# Side-chain swaps in a minibinder against a DUF2384 domain-containing protein

The target was a DUF2384 domain-containing protein from Bacteroidota, possibly a single domain of it. Its binding site consisted mostly of helices and loops and mixed hydrophobic side chains with polar and charged ones.

Target sequence: MIEVNEQLEKNWEKLLDTLQSMVGKRPEDLNSVLFLIGVQELGKGPLHFTKEQKQDLMHIATCKVLSLSGFYTLEGLDKDGWPHWKLNEKLPRISLISQENVLREHVLRYFGEELGIFL

Starting minibinder, 73 residues: RSYLYFYLEAVLTPEEMEELGRLMKRFFKGDPKAKGDILSFLRSALKENGIDEKEVNIVVTRFKEFLDKLFNQ

Backbone model:
């Protein structure tokens, strides 16, 4: 288990360093990275997001990255351009730390496959 | 919703998830007691669903950190 996470940790730290260079600050945690992905997926929106909108951006980001393995399917965009996702398959009941590692692997995959940022 | 909701949906009942939603609405409206009520509810609900104390502490801590980031404007 610890050895399985070692490559993930190296790649995650490289992603955070790359994001520091691209956006001027190093994300502090997984939610901060998901927020950036959500902004990317929404495209153009308000310069200032409400607390609820920040939560919604983290949500659409999570759905997007998990969709790479089929956990979610895009149903479509609403009139304001916000994506709506359908849950196809729940993640198995696993520890939060394990779920965070699954998410971080999908985030790394998203940056490589969708944005062409290879670490 | 935060990725924490995906974890919680897998371990809490739909009724508990609805109650969390109601508590979060109070938090968004600025109720100063809402954060404490949310964390106390999560701790109790996780225990009732058989989550061990170590994992409960991790989940509650992550959710507290999430709420603190939402509160910072």
């Amino acid at each position: 288990m610890i050895e399985v996470n070692e490559q993930l940790e190296k790649n995650w730290e490289k992603l955070l360093d790359t994001l520091q260079s691209m956006v001027g600050k190093r994300p502090e945690d997984l939610n901060s990275v998901l927020f950036l992905i959500g902004v990317q997926e929404l495209g153009k929106g308000p310069l200032h997001f409400t607390k609820e909108q920040k939560q919604d951006l983290m949500h659409i980001a999570t759905c997007k990255v998990l969709s790479l393995s089929g956990f979610y399917t895009l149903e479509g965009l609403d009139k304001d351009g916000w994506p709506h996702w359908k849950l196809n398959e729940k993640l198995p009941r696993i520890s939060l730390i394990s779920q965070e590692n699954v998410l971080r692997e999908h985030v790394l995959r998203y940056f490589g496959e969708e944005l062409g940022i290879f670490l | 919703r935060s990725y924490l909701y995906f974890y919680l949906e897998a371990v809490l009942t739909p009724e508990e998830m609805e109650e969390l939603g109601r508590l979060m609405k109070r938090f968004f409206k600025g109720d100063p007691k809402a954060k404490g009520d949310i964390l106390s509810f999560l701790r109790s609900a996780l225990k009732e669903n058989g989550i061990d104390e170590k994992e409960v502490n991790i989940v509650v801590t992550r959710f507290k950190e999430f709420l603190d980031k939402l509160f910072n404007q």

At the start, the binder's helix 1 lay against target residues including Leu30, Leu34, Leu96 and Glu100. Helix 4 reached the target's Leu96, Ile97, Gln55 and Met58, and helix 2 touched its Lys51 and Glu52.

Every structure and effect described here was predicted, with no binding measurements involved. Each candidate carried one swap and was compared with the parent, the best design up to that point.

## 1. F6Y

F6Y, in helix 1, was predicted to be harmless. The binder's Phe6 had rested against the target's Thr62, Leu66 and Tyr72. Tyrosine kept only Thr62 of these and added a hydrogen bond to the target's His59, while the binder's Arg1 lost its backbone-to-backbone bond with that histidine. The gains and losses may have cancelled, and the parent stayed.

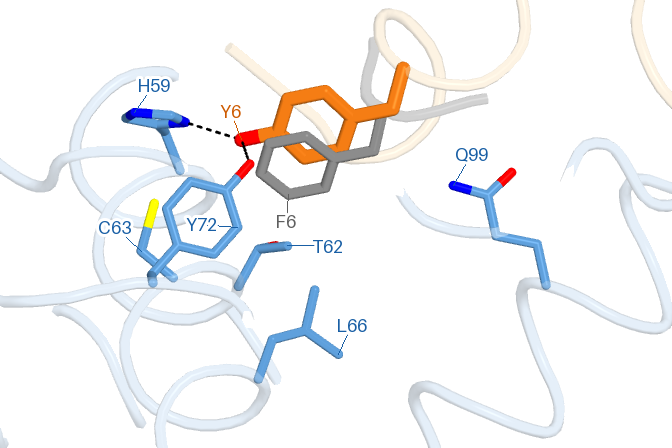
F6Y, with the old side chain gray, the new one orange, and target residues including His59, Thr62, Leu66 and Tyr72 blue. Only one of the repeated predictions is pictured each time, with dashes for its possible hydrogen bonds; the text follows the consensus of the predictions, so the two can differ.

## 2. Y7F

The calculation disfavored Y7F, also in helix 1. The binder's Tyr7 had lain against the target's Ser95 and Leu96, with a backbone hydrogen bond to Gln99. Phenylalanine could not be placed reliably, so although the result suggested a role for the hydroxyl, the contacts did not reveal it. Tyr7 was retained.

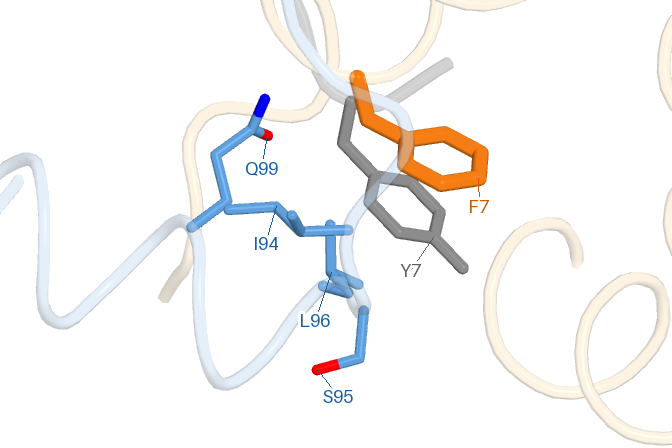
Y7F beside the target's Ile94, Ser95, Leu96 and Gln99.

## 3. I58V

I58V, in helix 4, left predicted binding about the same and was not kept. Valine, one carbon smaller, still reached the target's Ile97, which may have been enough. Elsewhere, the binder's Glu55 lost its hydrogen bond to the backbone of the target's Leu96, at no evident cost.

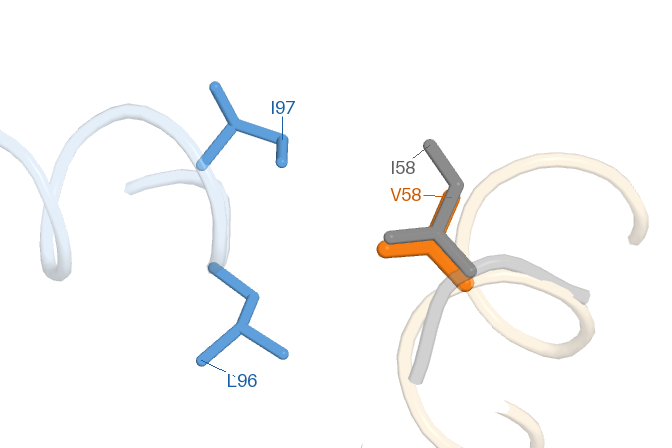
I58V next to the target's Leu96 and Ile97.

## 4. F6I

With F6I, the binder was predicted to bind more tightly. Where phenylalanine had met the target's Thr62, Leu66 and Tyr72, isoleucine touched Leu91 and Gln99, and the binder's Glu55 lost contact with the target's Ser95. A compact, branched side chain perhaps suited this part of helix 1 better than either aromatic ring. This candidate became the parent.

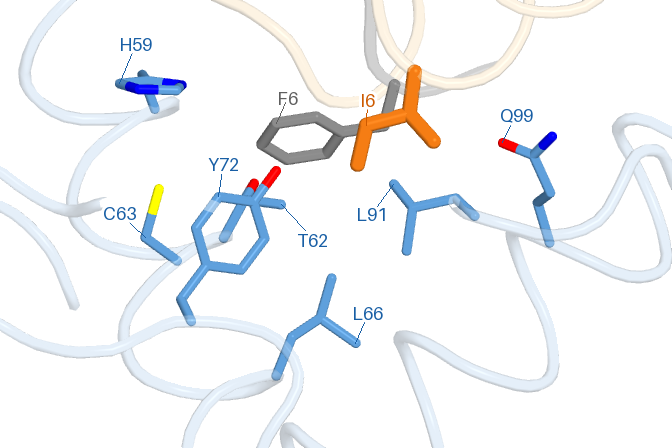
F6I among target residues including Thr62, Leu66, Tyr72, Leu91 and Gln99.

## 5. E55Y

E55Y, in helix 4, was predicted to be harmful. The binder's Glu55 had hydrogen-bonded to the backbone of the target's Leu96, whereas the tyrosine's position was uncertain. That bond had vanished harmlessly with I58V, so the bulky ring or lost charge may have mattered more. Glu55 stayed.

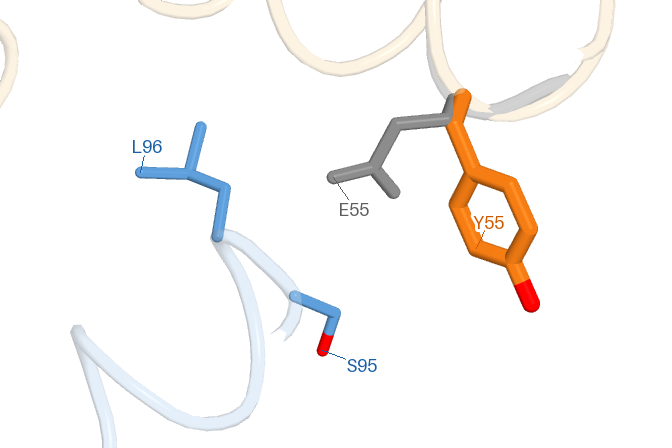
E55Y near the target's Ser95 and Leu96.

## 6. Y7Q

The Y7Q candidate was predicted to bind much more weakly and was dropped. Tyrosine had covered the target's Ser95 and Leu96, and no dependable placement emerged for glutamine. A flexible amide was probably a poor substitute for a broad ring against leucine.

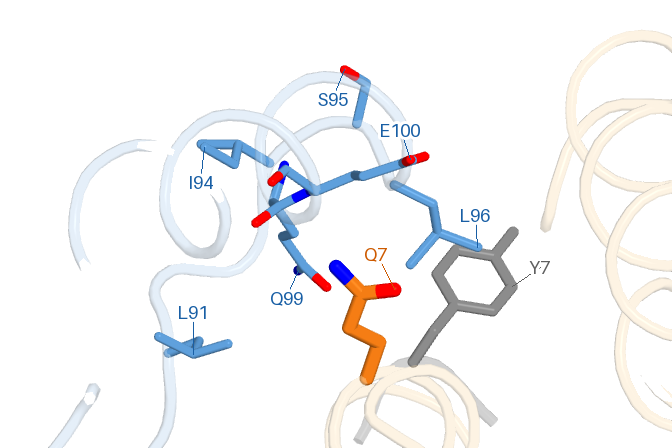
Y7Q with nearby target residues, including Ser95, Leu96 and Gln99.

## 7. F66S

F66S, in helix 4, was strongly disfavored by the calculation. The binder's Phe66 had pressed against the target's Gln55 and Met58, and methionine is generally a good partner for an aromatic ring. Serine's placement was unresolved, but it was likely too small and polar to cover that surface. The parent kept Phe66.

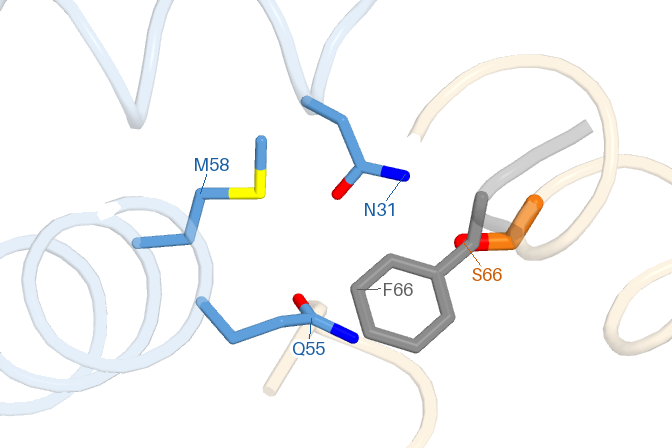
F66S alongside the target's Asn31, Gln55 and Met58.

## 8. R1H

At the binder's N-terminus, R1H made no appreciable difference to the prediction. Arginine had leaned on the target's His59 and made backbone hydrogen bonds with Gln55 and His59. Histidine kept only a backbone bond to His59, while the binder's Glu55 regained the target's Ser95. The arginine side chain appeared dispensable, but the parent stood.

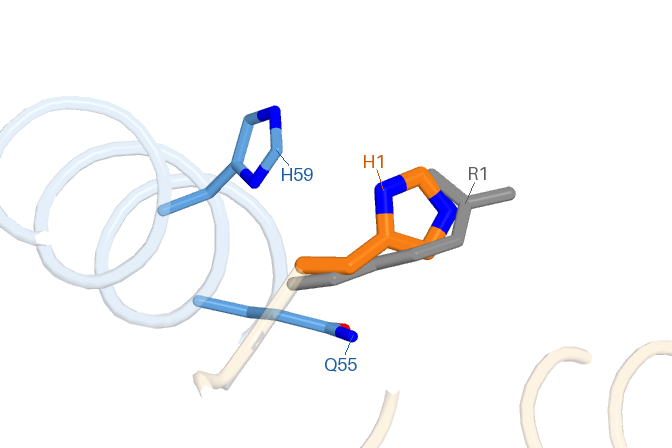
R1H by the target's Gln55 and His59.

## 9. N72W

The calculation was indifferent to N72W, at the end of helix 4. Asparagine had made no consistent target contact, and tryptophan only grazed the target's Lys54, which the binder's Gln73 now also touched. The large ring seemed to have little to bury itself against, and it was not adopted.

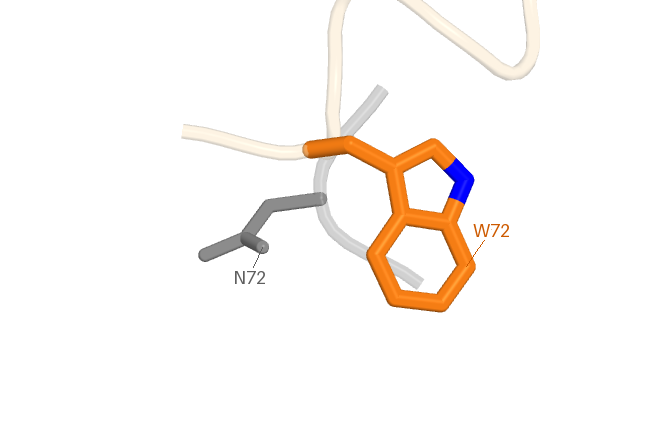
N72W, with the old binder laid onto the new pose and no target residue close enough to draw.

## 10. I58R

I58R was predicted to be harmless. Like isoleucine, arginine lay against the target's Ile97, presumably through its aliphatic stem. The binder's Phe27 and Gln73 picked up contacts with the target's Lys51 and Lys54, respectively, without a net benefit. Together with I58V, this suggested a tolerant position, and Ile58 remained.

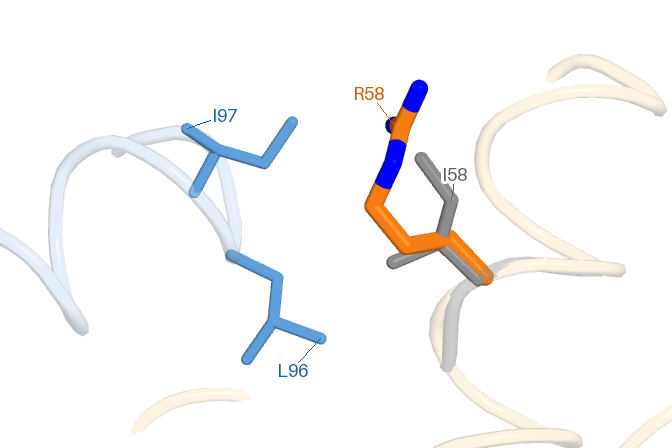
I58R beside the target's Leu96 and Ile97.

## 11. A10H

The calculation strongly favored A10H, in helix 1. Alanine had touched only Arg93 in a target loop. Histidine lay along both Pro92 and Arg93 and hydrogen-bonded to the backbone of Leu91, plausibly because a longer polar side chain could reach the loop's exposed backbone.

Elsewhere, the binder's Phe27, Glu55 and Leu70 gained contacts with the target's Lys51, Ser95 and Met58, respectively, while its Ile6 left the target's Leu91. Some of the benefit may therefore have come from how the whole binder sat. This candidate, carrying F6I and A10H, became the parent.

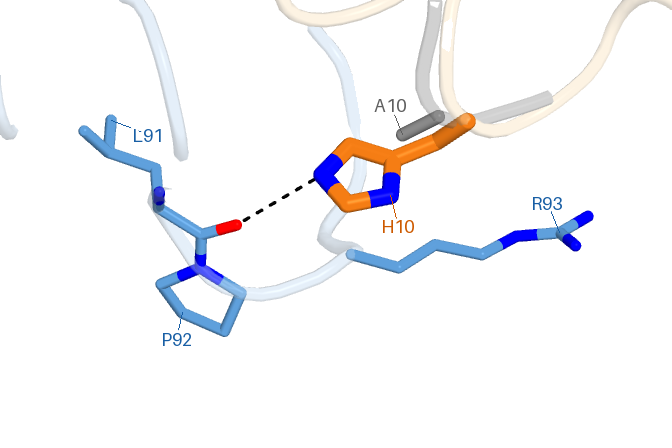
A10H at the target's Leu91, Pro92 and Arg93.

## 12. K69F

With K69F, in helix 4, the binder was predicted to bind far more tightly. Lysine had formed salt bridges with the target's Glu28 and Asp29, hydrogen-bonded to Ser32 and touched Met58. Phenylalanine gave up those polar bonds and nestled against Asn31, Ser32, Phe35 and Met58.

Exposed salt bridges often contribute little because water competes for them, so burying a ring beside the target's Phe35 and Met58 was probably worth more. The gain came despite losses elsewhere, between the binder's Tyr3, Leu70 and Asn72 and the target's Asn31, Met58 and Lys54, respectively. K69F was carried forward.

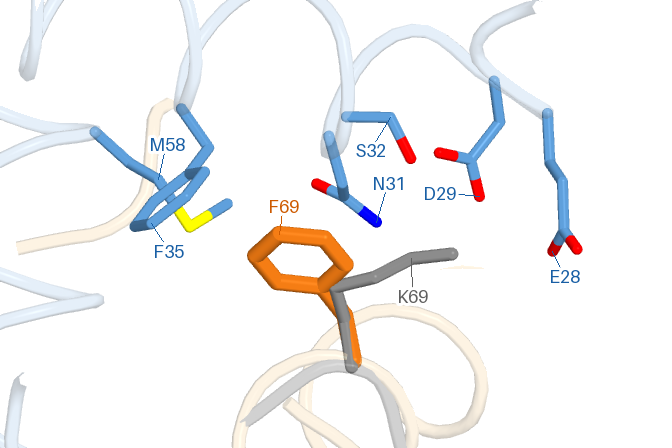
K69F among the target's Glu28, Asp29, Asn31, Ser32, Phe35 and Met58.

## 13. Y7E

Y7E was predicted to be very harmful. Glutamate formed a salt bridge with the target's Arg93 but abandoned tyrosine's contacts with Ser95, Leu96 and Gln99. The binder's Glu55 and Ile58 also lost their hold on the target's Ser95 to Ile97 stretch, although its His10 gained the target's Lys90. A charge pair apparently could not replace the ring's packing, and Tyr7 stayed.

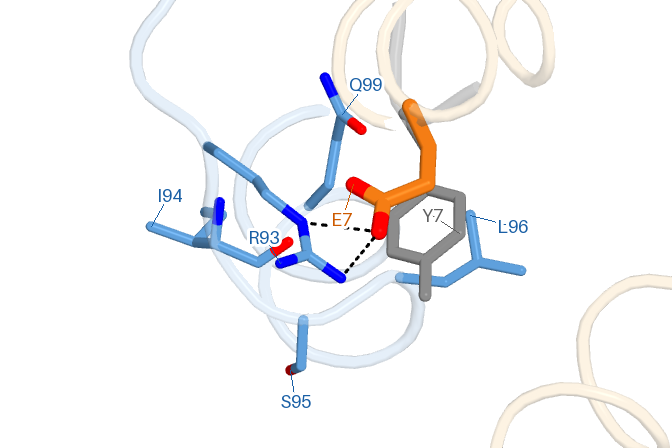
Y7E with target residues including Arg93, Ser95, Leu96 and Gln99.

## 14. Q73N

At the binder's C-terminus, Q73N was neither favored nor disfavored. The shorter asparagine lost glutamine's packing against the target's Lys54 but preserved the backbone hydrogen bond to it. That packing seemed to count for little, and the parent was unchanged.

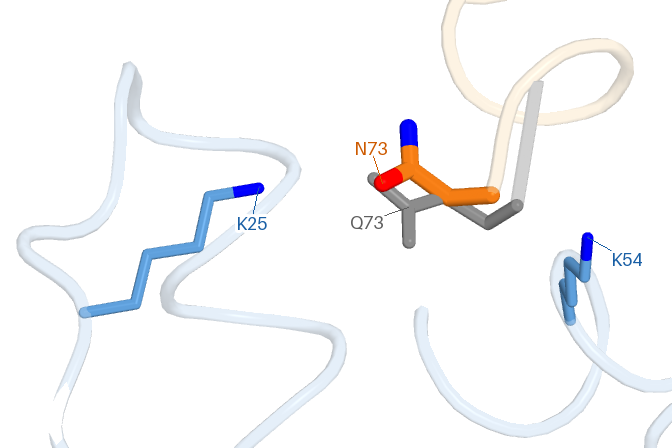
Q73N near the target's Lys25 and Lys54.

## 15. F66Y

Predicted binding held steady with F66Y. Tyrosine stayed against the target's Met58 and replaced phenylalanine's packing against Gln55 with a hydrogen bond. Set beside F66S, this suggested that the ring mattered and the hydroxyl was optional. Phe66 was retained.

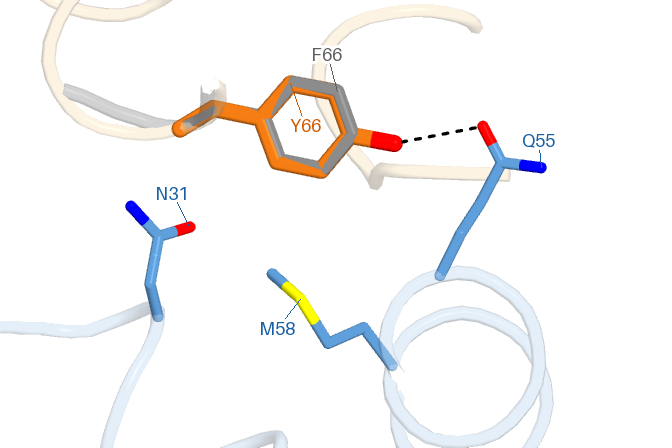
F66Y next to the target's Asn31, Gln55 and Met58.

## 16. E65K

The charge reversal E65K, in helix 4, was predicted to be neutral. Glutamate had sat close to the target's similarly charged Asp29, whereas lysine just brushed Asn31. Any repulsion was perhaps already screened by water, and lysine found no salt bridge. The swap was not kept.

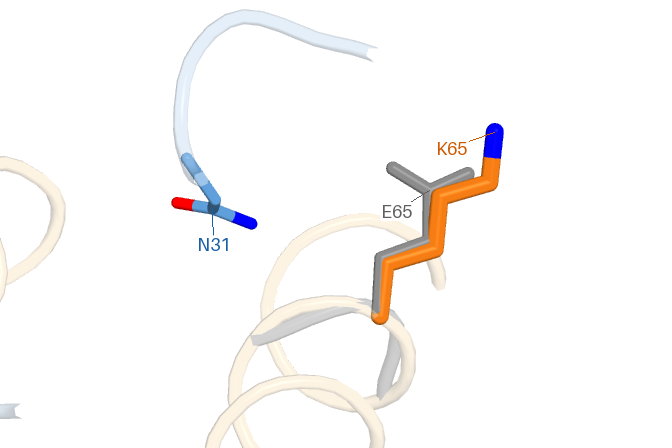
E65K beside the target's Asn31.

## 17. Q73D

Q73D came out of the calculation as harmless. Glutamine had rested on the target's Lys54 with a backbone hydrogen bond, while aspartate made only marginal contact despite its complementary charge. A mobile chain end could explain why neither swap here mattered. Gln73 stayed.

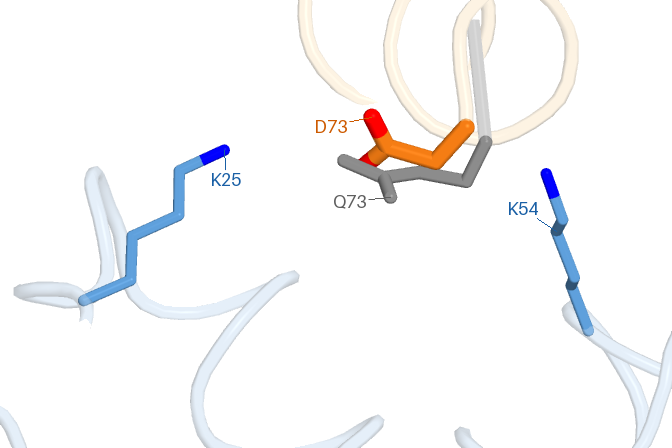
Q73D by the target's Lys25 and Lys54.

## 18. H10N

The H10N candidate was predicted to bind about as tightly as the parent, which kept His10. Asparagine held on to the target's Arg93 but lost Pro92 and the bond to Leu91's backbone, while the binder's Val11 gained contact with Arg93. Histidine's hydrogen bond therefore seemed inessential, and the contacts did not fully explain why asparagine matched histidine when alanine had fallen far short.

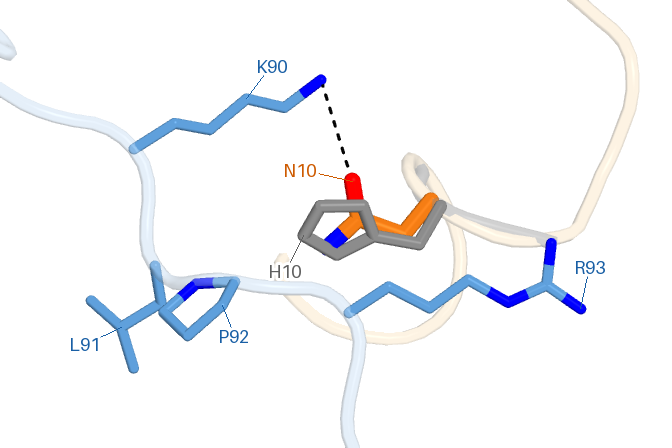
H10N along the target's Lys90, Leu91, Pro92 and Arg93.

## The final design and what the target wants

The best design overall was candidate 12, combining F6I, A10H and K69F. It was predicted to bind far more tightly than the start, and its interface was modelled with confidence.

Final sequence: RSYLYIYLEHVLTPEEMEELGRLMKRFFKGDPKAKGDILSFLRSALKENGIDEKEVNIVVTRFKEFLDFLFNQ

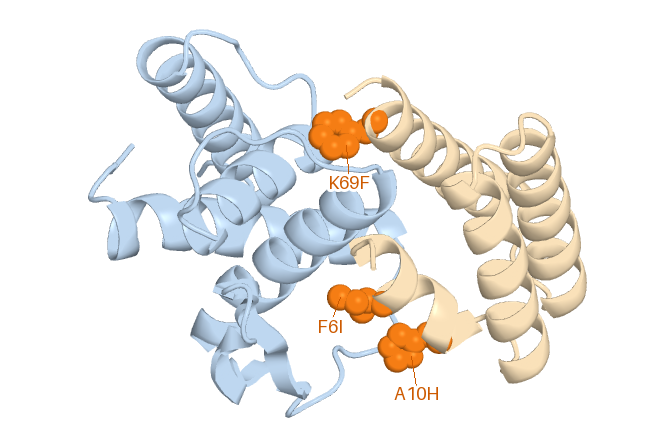
The whole final complex, with the target pale blue, the binder pale orange, and side chains that differ from the start as orange spheres.

In the binder's helix 4, the predictions favored aromatic rings around the target's Met58: phenylalanine over lysine at position 69, where it also reached Phe35, and phenylalanine or tyrosine at 66. In helix 1, they favored isoleucine over an aromatic ring at 6, tyrosine at 7 against the target's Ser95 and Leu96, and histidine or asparagine over alanine at 10, beside the target's Arg93.

The binder's Tyr3, Leu4, Val59 and Arg62 engaged the target around Leu96 and Glu100, and its Phe27, Phe28, Leu70 and Phe71 gathered at the target's Lys51, but none of these was varied. Binder positions 1, 58, 65, 72 and 73 tolerated the swaps tried without gaining from them.

The predictions argued against replacing the binder's Tyr7, even with phenylalanine, shrinking Phe66 to serine, or putting tyrosine in place of Glu55. Overall, they favored well-fitted packing, and an added hydrogen bond or complementary charge was not enough by itself.